Shaping a minibinder against a MarR family regulator

This site asks a binder to cover nonpolar side chains that lie among hydroxyl, amide and charged groups. Burying nonpolar surface generally helps two proteins associate, but stripping water from the polar groups nearby carries a cost. The target was a DNA-binding MarR family transcriptional regulator from Alphaproteobacteria, and the binder was a 63-residue miniprotein. All structures and outcomes here were predicted by a model, and none was measured.

Target sequence: MDPILSPHPVPRPERPADPTASLVRSMRRIAQAIDVRSREIARLSGLTLPQLIVLQSVRSLGEVTTQAISRDAAMSAPTVVGVLDKLEAKGLVVRYRSTRDRRVVHVRTTEAGQAALADSPDLLGEGFIAAFGQLPVERRRDLAEALDVLAGFMVGAAPQG

Starting binder: SEDERLALELAQLDRMIANMGKEGYSPVLVHFEVGRLSERVKGNPAAEKEWDRLFKIFKDAYL

This is the structural model for those sequences.
């Protein structure tokens, strides 16, 4: 049983004596959990995690540009294009150029893409989503904001030492 | 220099991709680094070329 799917309340973490060490440990645990989930998603759906994320974004946004997908999925434009190549090869999306501006590429899901999503598991799992949703809205907002700050540090990069 | 730092980061990315999936080389973290450097290389043709080479390897292995 995945601890984040436990039916029991998750114990409140102790206040860390060394917040940097605690952060590093927590990030490693999150990365490992995502890697485990990615393999489970692939087993259940036949899609890699990036493929699932992009396919979900295309469905959610409708007929969209790669730029819009890049923003929604928080992936670089080259990554989105690479994933779309794989999805199109699987017949799950189609790409076509705008008749108004041929520099613009639109993407939509196919019927097979819609079916693949209907059978696919959630990214984080139902137990995680349920547990997160039980938190007060301000706690949920605080956690999301804290993660955004940390992600920004990693993307914007402090000086490499 | 900035160019030297960027070259070192690309060399590290090369090692991360080569070891992806092994202990300490989480595919999720490798993916994050690929994305982070995609913006950093813009405007530097040598870095862009190296990033493009590494991205093709990463794409075939992970995406």
């Amino acid at each position: 049983m995945d601890p984040i799917l436990s039916p029991h309340p998750v114990p409140r973490p102790e206040r860390p004596a060394d917040p940097t060490a605690s952060l590093v440990r927590s990030m490693r645990r999150i990365a490992q959990a995502i890697d485990v989930r990615s393999r489970e998603i692939a087993r259940l759906s036949g899609l890699t995690l990036p493929q699932l994320i992009v396919l979900q974004s295309v469905r959610s946004l409708g007929e969209v540009t790669t730029q819009a997908i890049s923003r929604d999925a928080a992936m670089s434009a080259p990554t989105v294009v690479g994933v779309l190549d794989k999805l199109e090869a699987k017949g799950l999306v189609v790409r076509y150029r705008s008749t108004r501006d041929r520099r613009v590429v639109h993407v939509r899901t196919t019927e097979a893409g819609q079916a693949a999503l209907a059978d696919s598991p959630d990214l984080l799992g139902e137990g995680f989503i349920a547990a997160f949703g039980q938190l007060p809205v301000e706690r949920r907002r605080d956690l999301a904001e804290a993660l955004d700050v940390l992600a920004g540090f990693m993307v914007g990069a402090a000086p490499q030492g | 220099s900035e160019d030297e730092r960027l070259a070192l980061e690309l060399a590290q990315l090369d090692r991360m991709i080569a070891n992806m999936g092994k202990e300490g080389y989480s595919p999720v973290l490798v993916h994050f680094e690929v994305g982070r450097l995609s913006e950093r290389v813009k405007g530097n043709p040598a870095a862009e070329k190296e990033w493009d080479r590494l991205f093709k390897i990463f794409k075939d292995a992970y995406l």

In the starting model, the binder's second helix set Val28, Leu29, His31 and Phe32 against the target, and its third helix supplied Trp51, Phe55, Lys59 and Tyr62. Loop residues Ser26 and Leu63 also made contact. Every mutation below was in the binder, and each design was built from and compared with the incumbent, the best design up to that point.

Lys59→Asp changed a third-helix residue that rested against target Gly82. Predicted affinity was higher, and the design became the incumbent. Asp59 formed a salt bridge with target Lys86 and hydrogen-bonded to it through its backbone. Reversing the charge probably gave that lysine an attractive neighbor in place of a repulsive one.

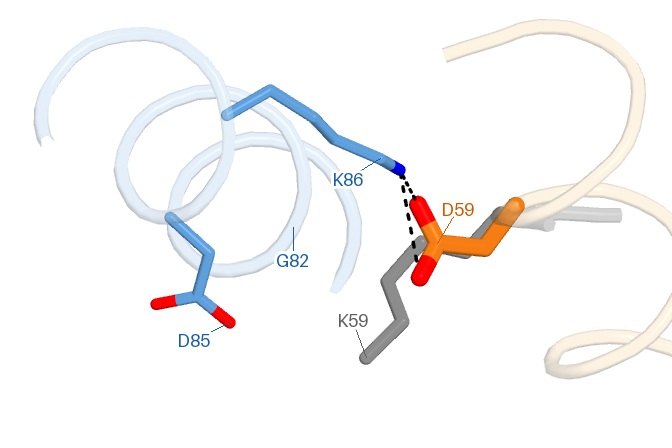
Lys59→Asp, with the old side chain in gray, the new one in orange, and target Gly82, Asp85 and Lys86 in blue. Dashes in these pictures mark polar contacts in a single prediction; the text goes by what most predictions agree on, which may be fewer bonds.

Val34→Ser altered a second-helix residue with no lasting target contact. The calculation strongly disfavored it and could not place the binder reliably. Valine may support the binder's own fold in a way that a small polar side chain cannot.

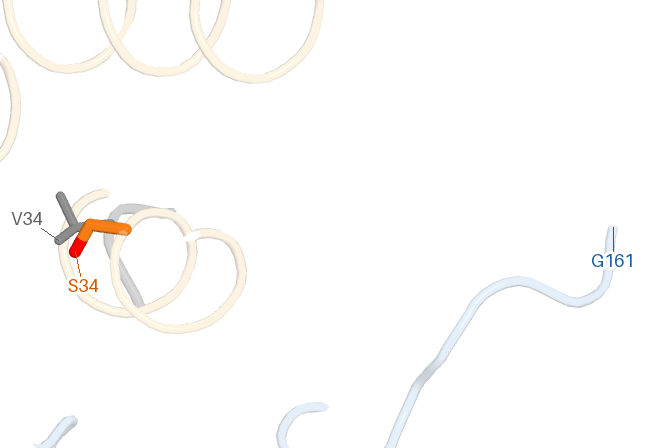
Val34→Ser, shown with target Gly161.

Leu29→Ala, Glu39→Arg and Tyr62→Ala came together. Leu29 had touched target Ala31 and Tyr62 target Pro50, while Glu39, in the second helix, had no regular partner on the target. Predicted affinity was much lower, and no dependable complex emerged. Trimming two packing side chains is a plausible cause, but the charge reversal could also have contributed.

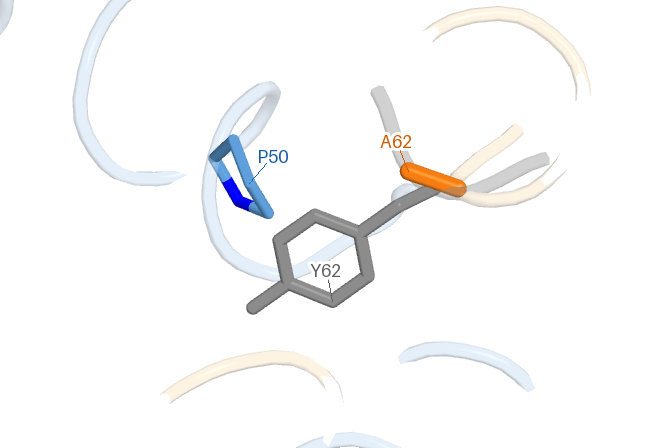
Tyr62→Ala beside target Pro50, with the variant laid onto the earlier design's pose.

Leu63→Lys replaced the binder's terminal residue, which lay against target Pro50, Thr79 and Val83 while its backbone hydrogen-bonded to target Thr48 and Gln51. This design was heavily disfavored by the calculation, and its position on the target was uncertain. That largely nonpolar patch probably accommodates a charged amine poorly.

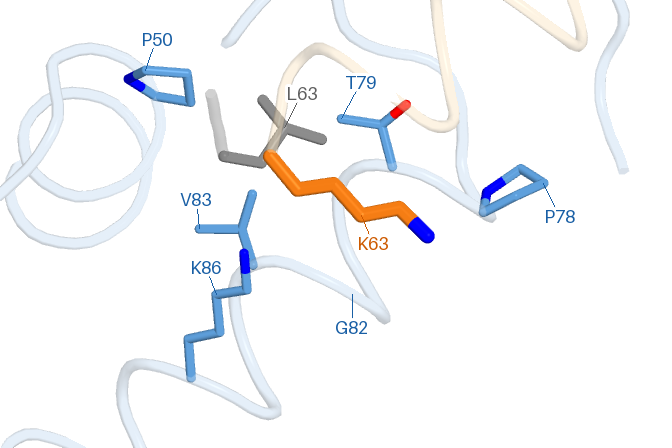
Leu63→Lys among target residues including Pro50, Thr79 and Val83.

Ser38→Arg lengthened a second-helix side chain that had not consistently reached the target. Predicted affinity fell. Arg38 did meet target Pro78, but that contact perhaps failed to repay the cost of confining a flexible, charged group.

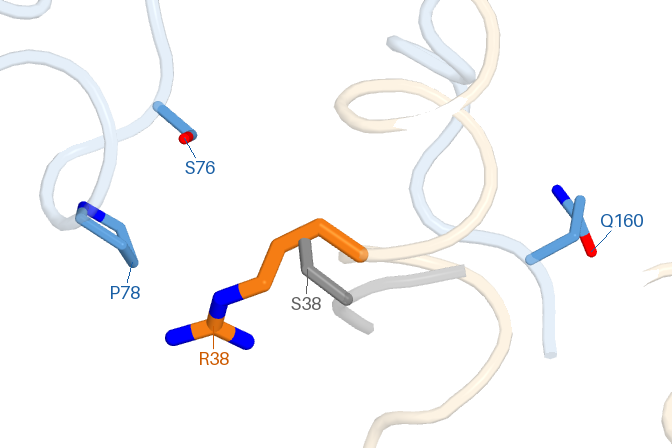
Ser38→Arg with target Ser76, Pro78 and Gln160.

Gly35→Glu added a side chain at another second-helix position without stable target contact. The calculation favored it, and it was carried forward. Glu35 lay against target Met75 and Ser76 and hydrogen-bonded to the Ser76 backbone and the hydroxyls of Ser76 and Thr79. A carboxylate accepts hydrogen bonds well, which likely suited this cluster of donors.

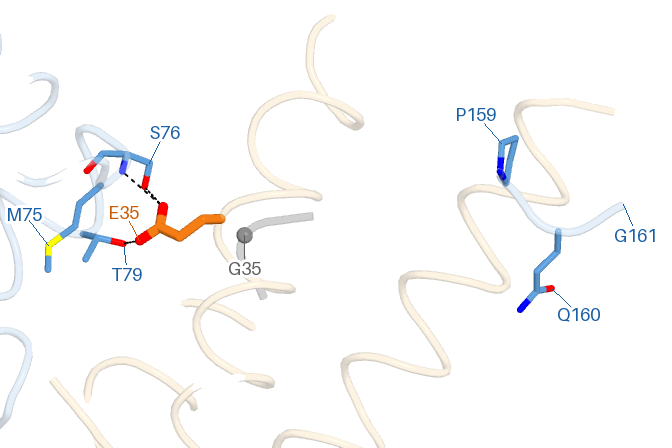
Gly35→Glu with target residues including Met75, Ser76 and Thr79.

His31→Glu exchanged a second-helix ring that leaned on target Pro50. The result was lower predicted affinity. Glu31 only grazed target Pro50, Met75 and Thr79, and a hydrogen bond from the backbone of binder Val28 to target Asp35 disappeared. The ring seems to cover this surface better than a carboxylate.

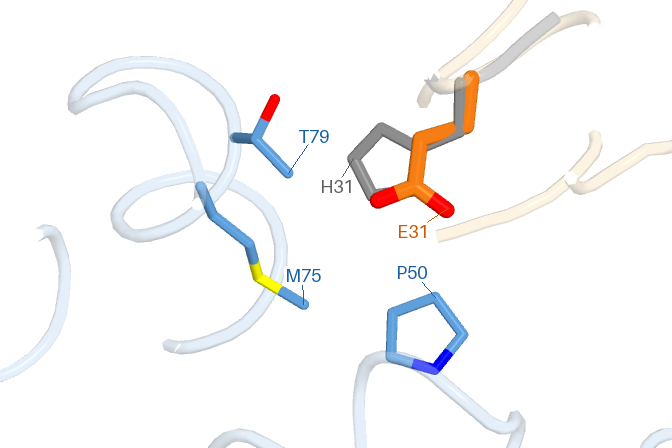
His31→Glu with target Pro50, Met75 and Thr79.

Ser38→Tyr changed a serine that by now just brushed target Ser76. Predicted affinity rose, making this the incumbent. Tyr38 settled against target Ser76 and Pro78. Aromatic rings often pack well on proline, which may explain why tyrosine helped where arginine had not.

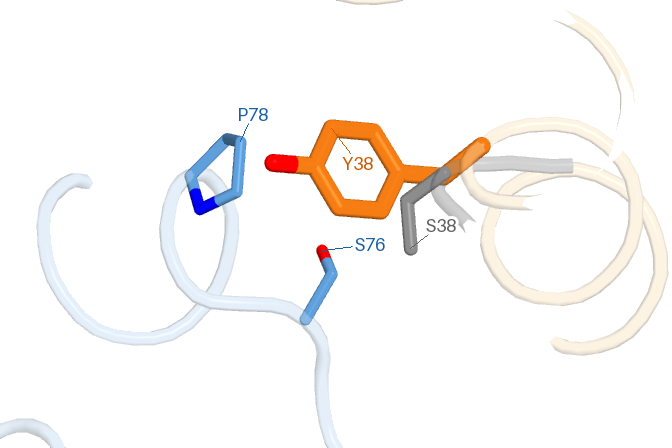
Ser38→Tyr beside target Ser76 and Pro78.

His31→Asn, Tyr38→His and Tyr62→Leu were combined. His31 and Tyr62 had both contacted target Pro50, and Tyr38 had covered target Ser76 and Pro78. The calculation strongly disfavored the combination and gave no trustworthy binding arrangement. Shrinking three ring-bearing residues may have eroded the packing around the prolines, though their effects could not be separated.

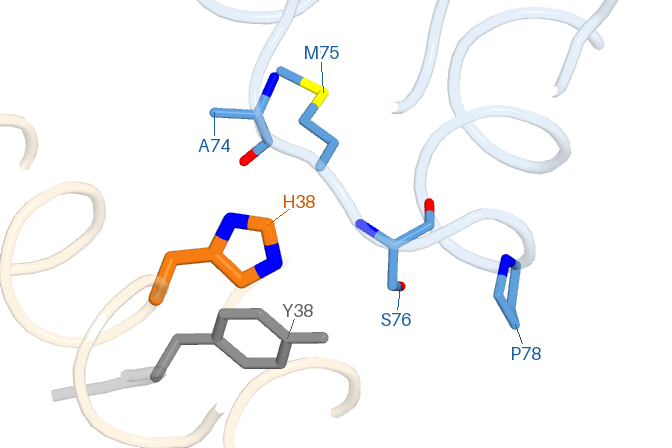
Tyr38→His with target Ala74, Met75, Ser76 and Pro78.

Ser26→Lys replaced a loop residue that hydrogen-bonded to target Asp35. Predicted affinity was essentially unchanged, so the incumbent stayed. Lys26 stretched along target Ala31, Gln32 and Asp35 and hydrogen-bonded to Gln32, apparently an even trade.

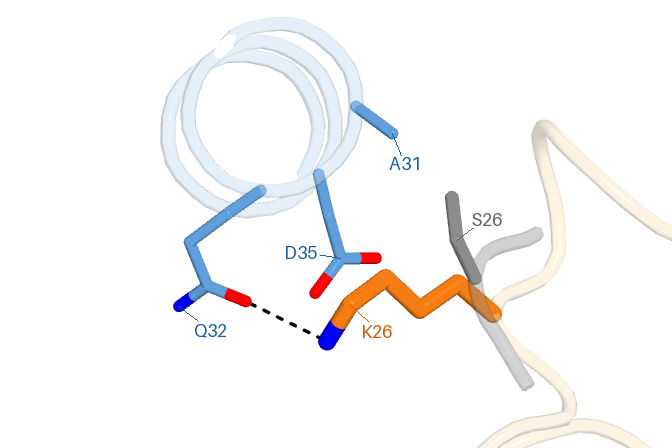
Ser26→Lys with target Ala31, Gln32 and Asp35.

Glu35→Asn put a shorter, neutral side chain where glutamate had engaged target Met75, Ser76 and Thr79. Predicted affinity dropped sharply. Asn35 still bonded to the hydroxyls, but lost the packing and the bond to the Ser76 backbone, while binder His31 came off target Pro50. Charge, reach or both could have mattered.

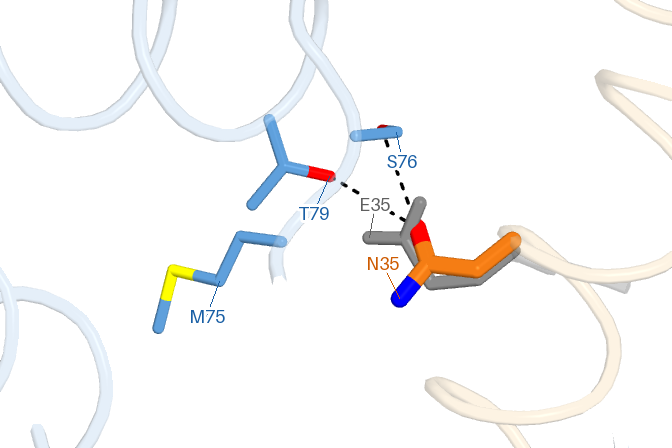
Glu35→Asn with target Met75, Ser76 and Thr79.

Phe32→Ile altered a second-helix residue lying against target Met154 and Val155. The calculation had no real preference, and phenylalanine was retained. Ile32 reached only Met154, suggesting that a smaller hydrophobic group was sufficient here.

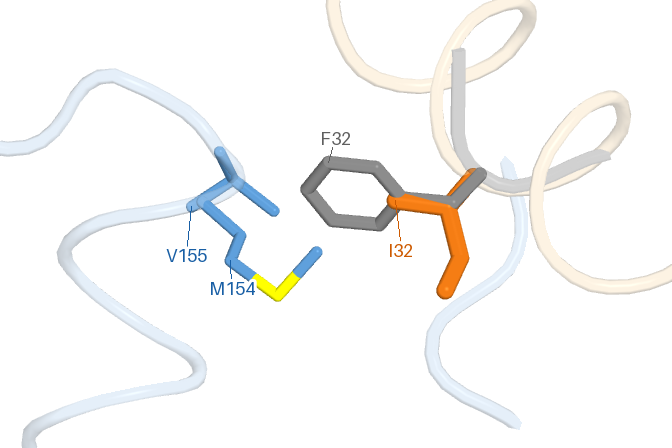
Phe32→Ile beside target Met154 and Val155.

Phe55→Val changed a third-helix residue that covered target Pro78 and Thr79. The design was strongly disfavored by the calculation. Val55 made no persistent target contact, although binder His31 picked up target Met75. Valine was probably too short to span the gap the ring had filled.

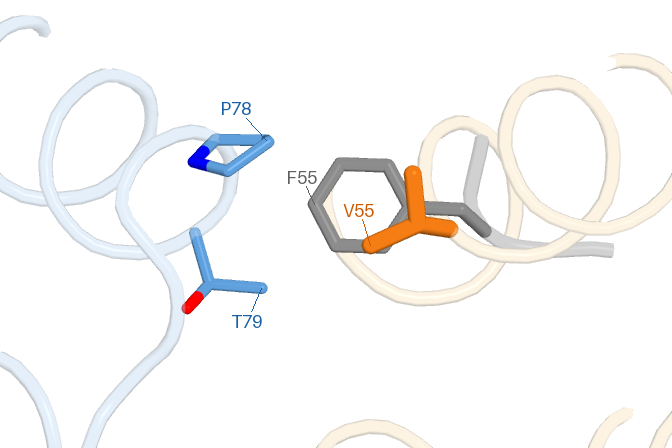
Phe55→Val beside target Pro78 and Thr79.

Val34→Phe, Glu35→Asp and Leu63→Phe arrived in one design. Val34 had no regular target partner, Glu35 engaged target Met75, Ser76 and Thr79, and Leu63 sat against target Pro50, Thr79 and Val83. Predicted affinity was far lower. Phe34 stayed off the target, binder Asp35 kept the hydrogen bonds but lost Met75, and Phe63 preserved leucine's contacts. Elsewhere, binder His31 shifted from target Pro50 to Thr79, Phe32 left target Met154, and Asp59 lost its backbone bond to target Lys86. Added bulk may have disturbed the overall fit, but no single mutation could be blamed.

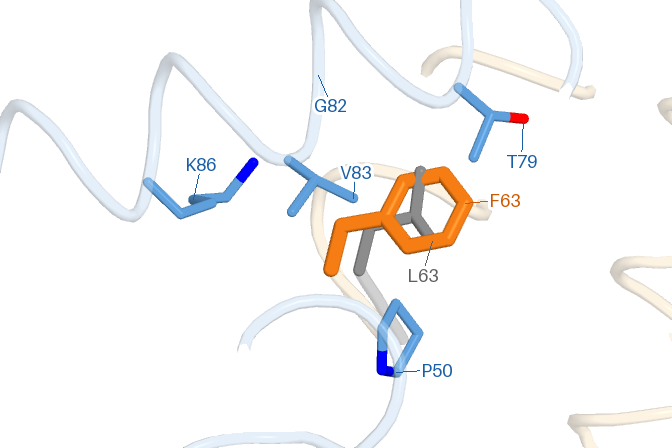
Leu63→Phe among target residues including Pro50, Thr79 and Val83.

Glu23→Pro, Val28→Phe and Glu35→Asp were also made together. Loop residue Glu23 had no sustained target contact, Val28 touched target Ile34 and Asp35, and Glu35 again engaged target Met75, Ser76 and Thr79. The calculation favored this design, and all three mutations entered the incumbent. Pro23 remained off the interface, and Phe28 met target Ile34 while keeping the backbone bond to target Asp35. The binder's Asp35 retained all of glutamate's contacts, and His31 gained target Met75 and Thr79. The source of the gain was not isolated, but aspartate's fit suggests that asparagine had lacked charge more than length.

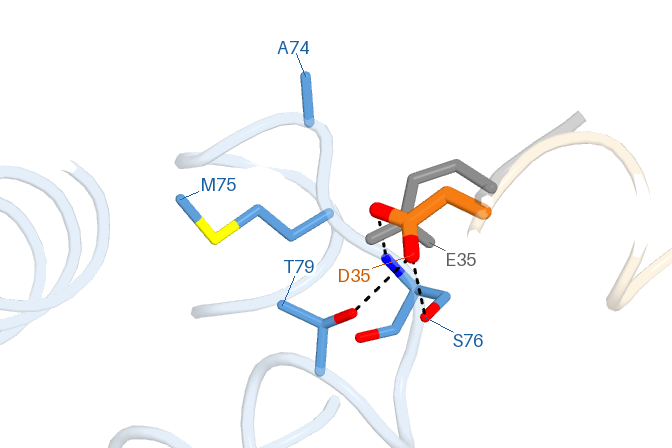
Glu35→Asp with target Ala74, Met75, Ser76 and Thr79.

Trp51→Val replaced a third-helix residue resting on target Pro78. Predicted affinity fell steeply. Val51 no longer held that contact, and the backbone of binder Leu63 lost its hydrogen bond to target Thr48. The large indole may both cover the proline and help position the helix.

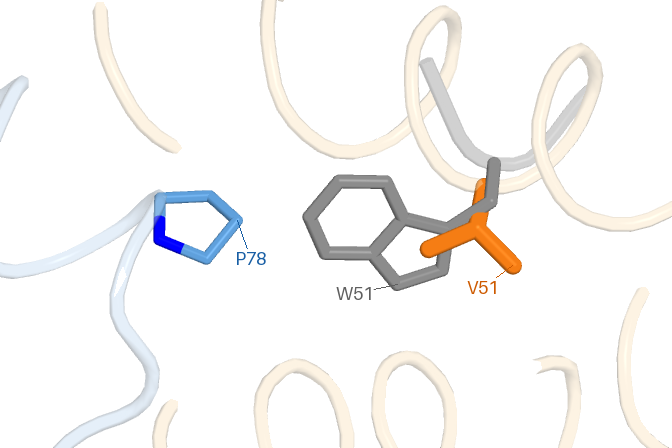
Trp51→Val beside target Pro78.

Asp35→Gly removed the binder side chain that engaged target Met75, Ser76 and Thr79. The calculation disfavored it, leaving the incumbent in place. Glycine kept none of those contacts, supporting the inference that the acidic group was useful.

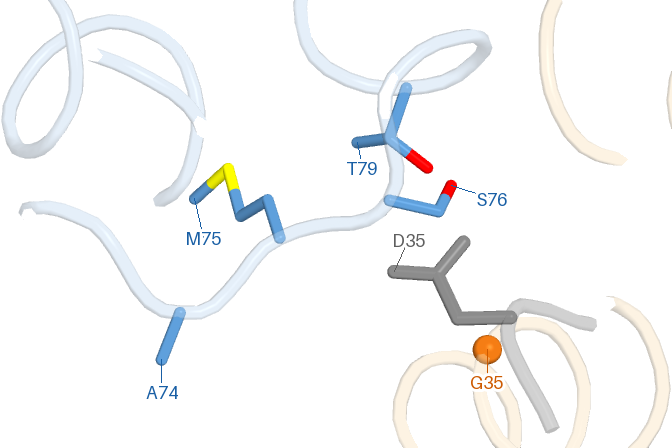
Binder Asp35→Gly with target Ala74, Met75, Ser76 and Thr79.

The best design overall thus differed from the start by Glu23→Pro, Val28→Phe, Gly35→Asp, Ser38→Tyr and Lys59→Asp. Its predicted affinity was much higher than the starting binder's, and its interface was modelled with confidence.

Final binder: SEDERLALELAQLDRMIANMGKPGYSPFLVHFEVDRLYERVKGNPAAEKEWDRLFKIFDDAYL

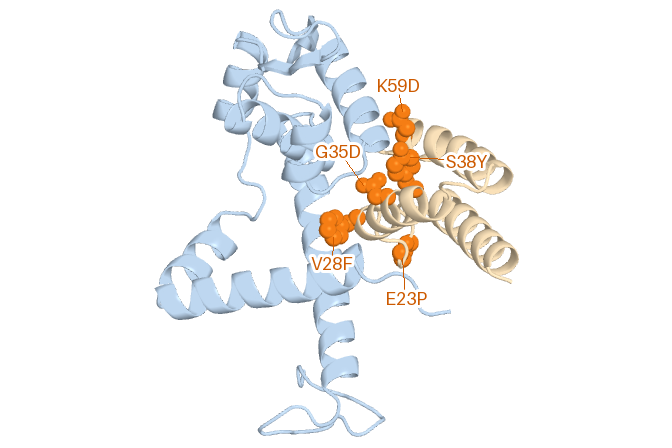
The final complex, with the target in pale blue, the binder in pale orange, and side chains that differ from the start as orange spheres.

Against this target, the predictions favor a binder that surrounds two prolines with rings and nonpolar groups. Binder Tyr38, Trp51 and Phe55 covered target Pro78, while His31, Tyr62 and Leu63 gathered at target Pro50. They also favor two acidic side chains, one at binder position 35 for target Ser76 and Thr79, and one at 59 for target Lys86. Hydrophobic residues at binder positions 28, 29 and 32 extended the interface to target Ile34, Ala31 and Met154, with isoleucine tolerated at 32 and lysine at nearby 26. In the binder, the predictions argue against shrinking 51 or 55 to valine, removing the acid at 35, or placing glutamate at 31, arginine at 38 or lysine at 63. They also favor keeping Val34, which mattered even without a lasting target contact.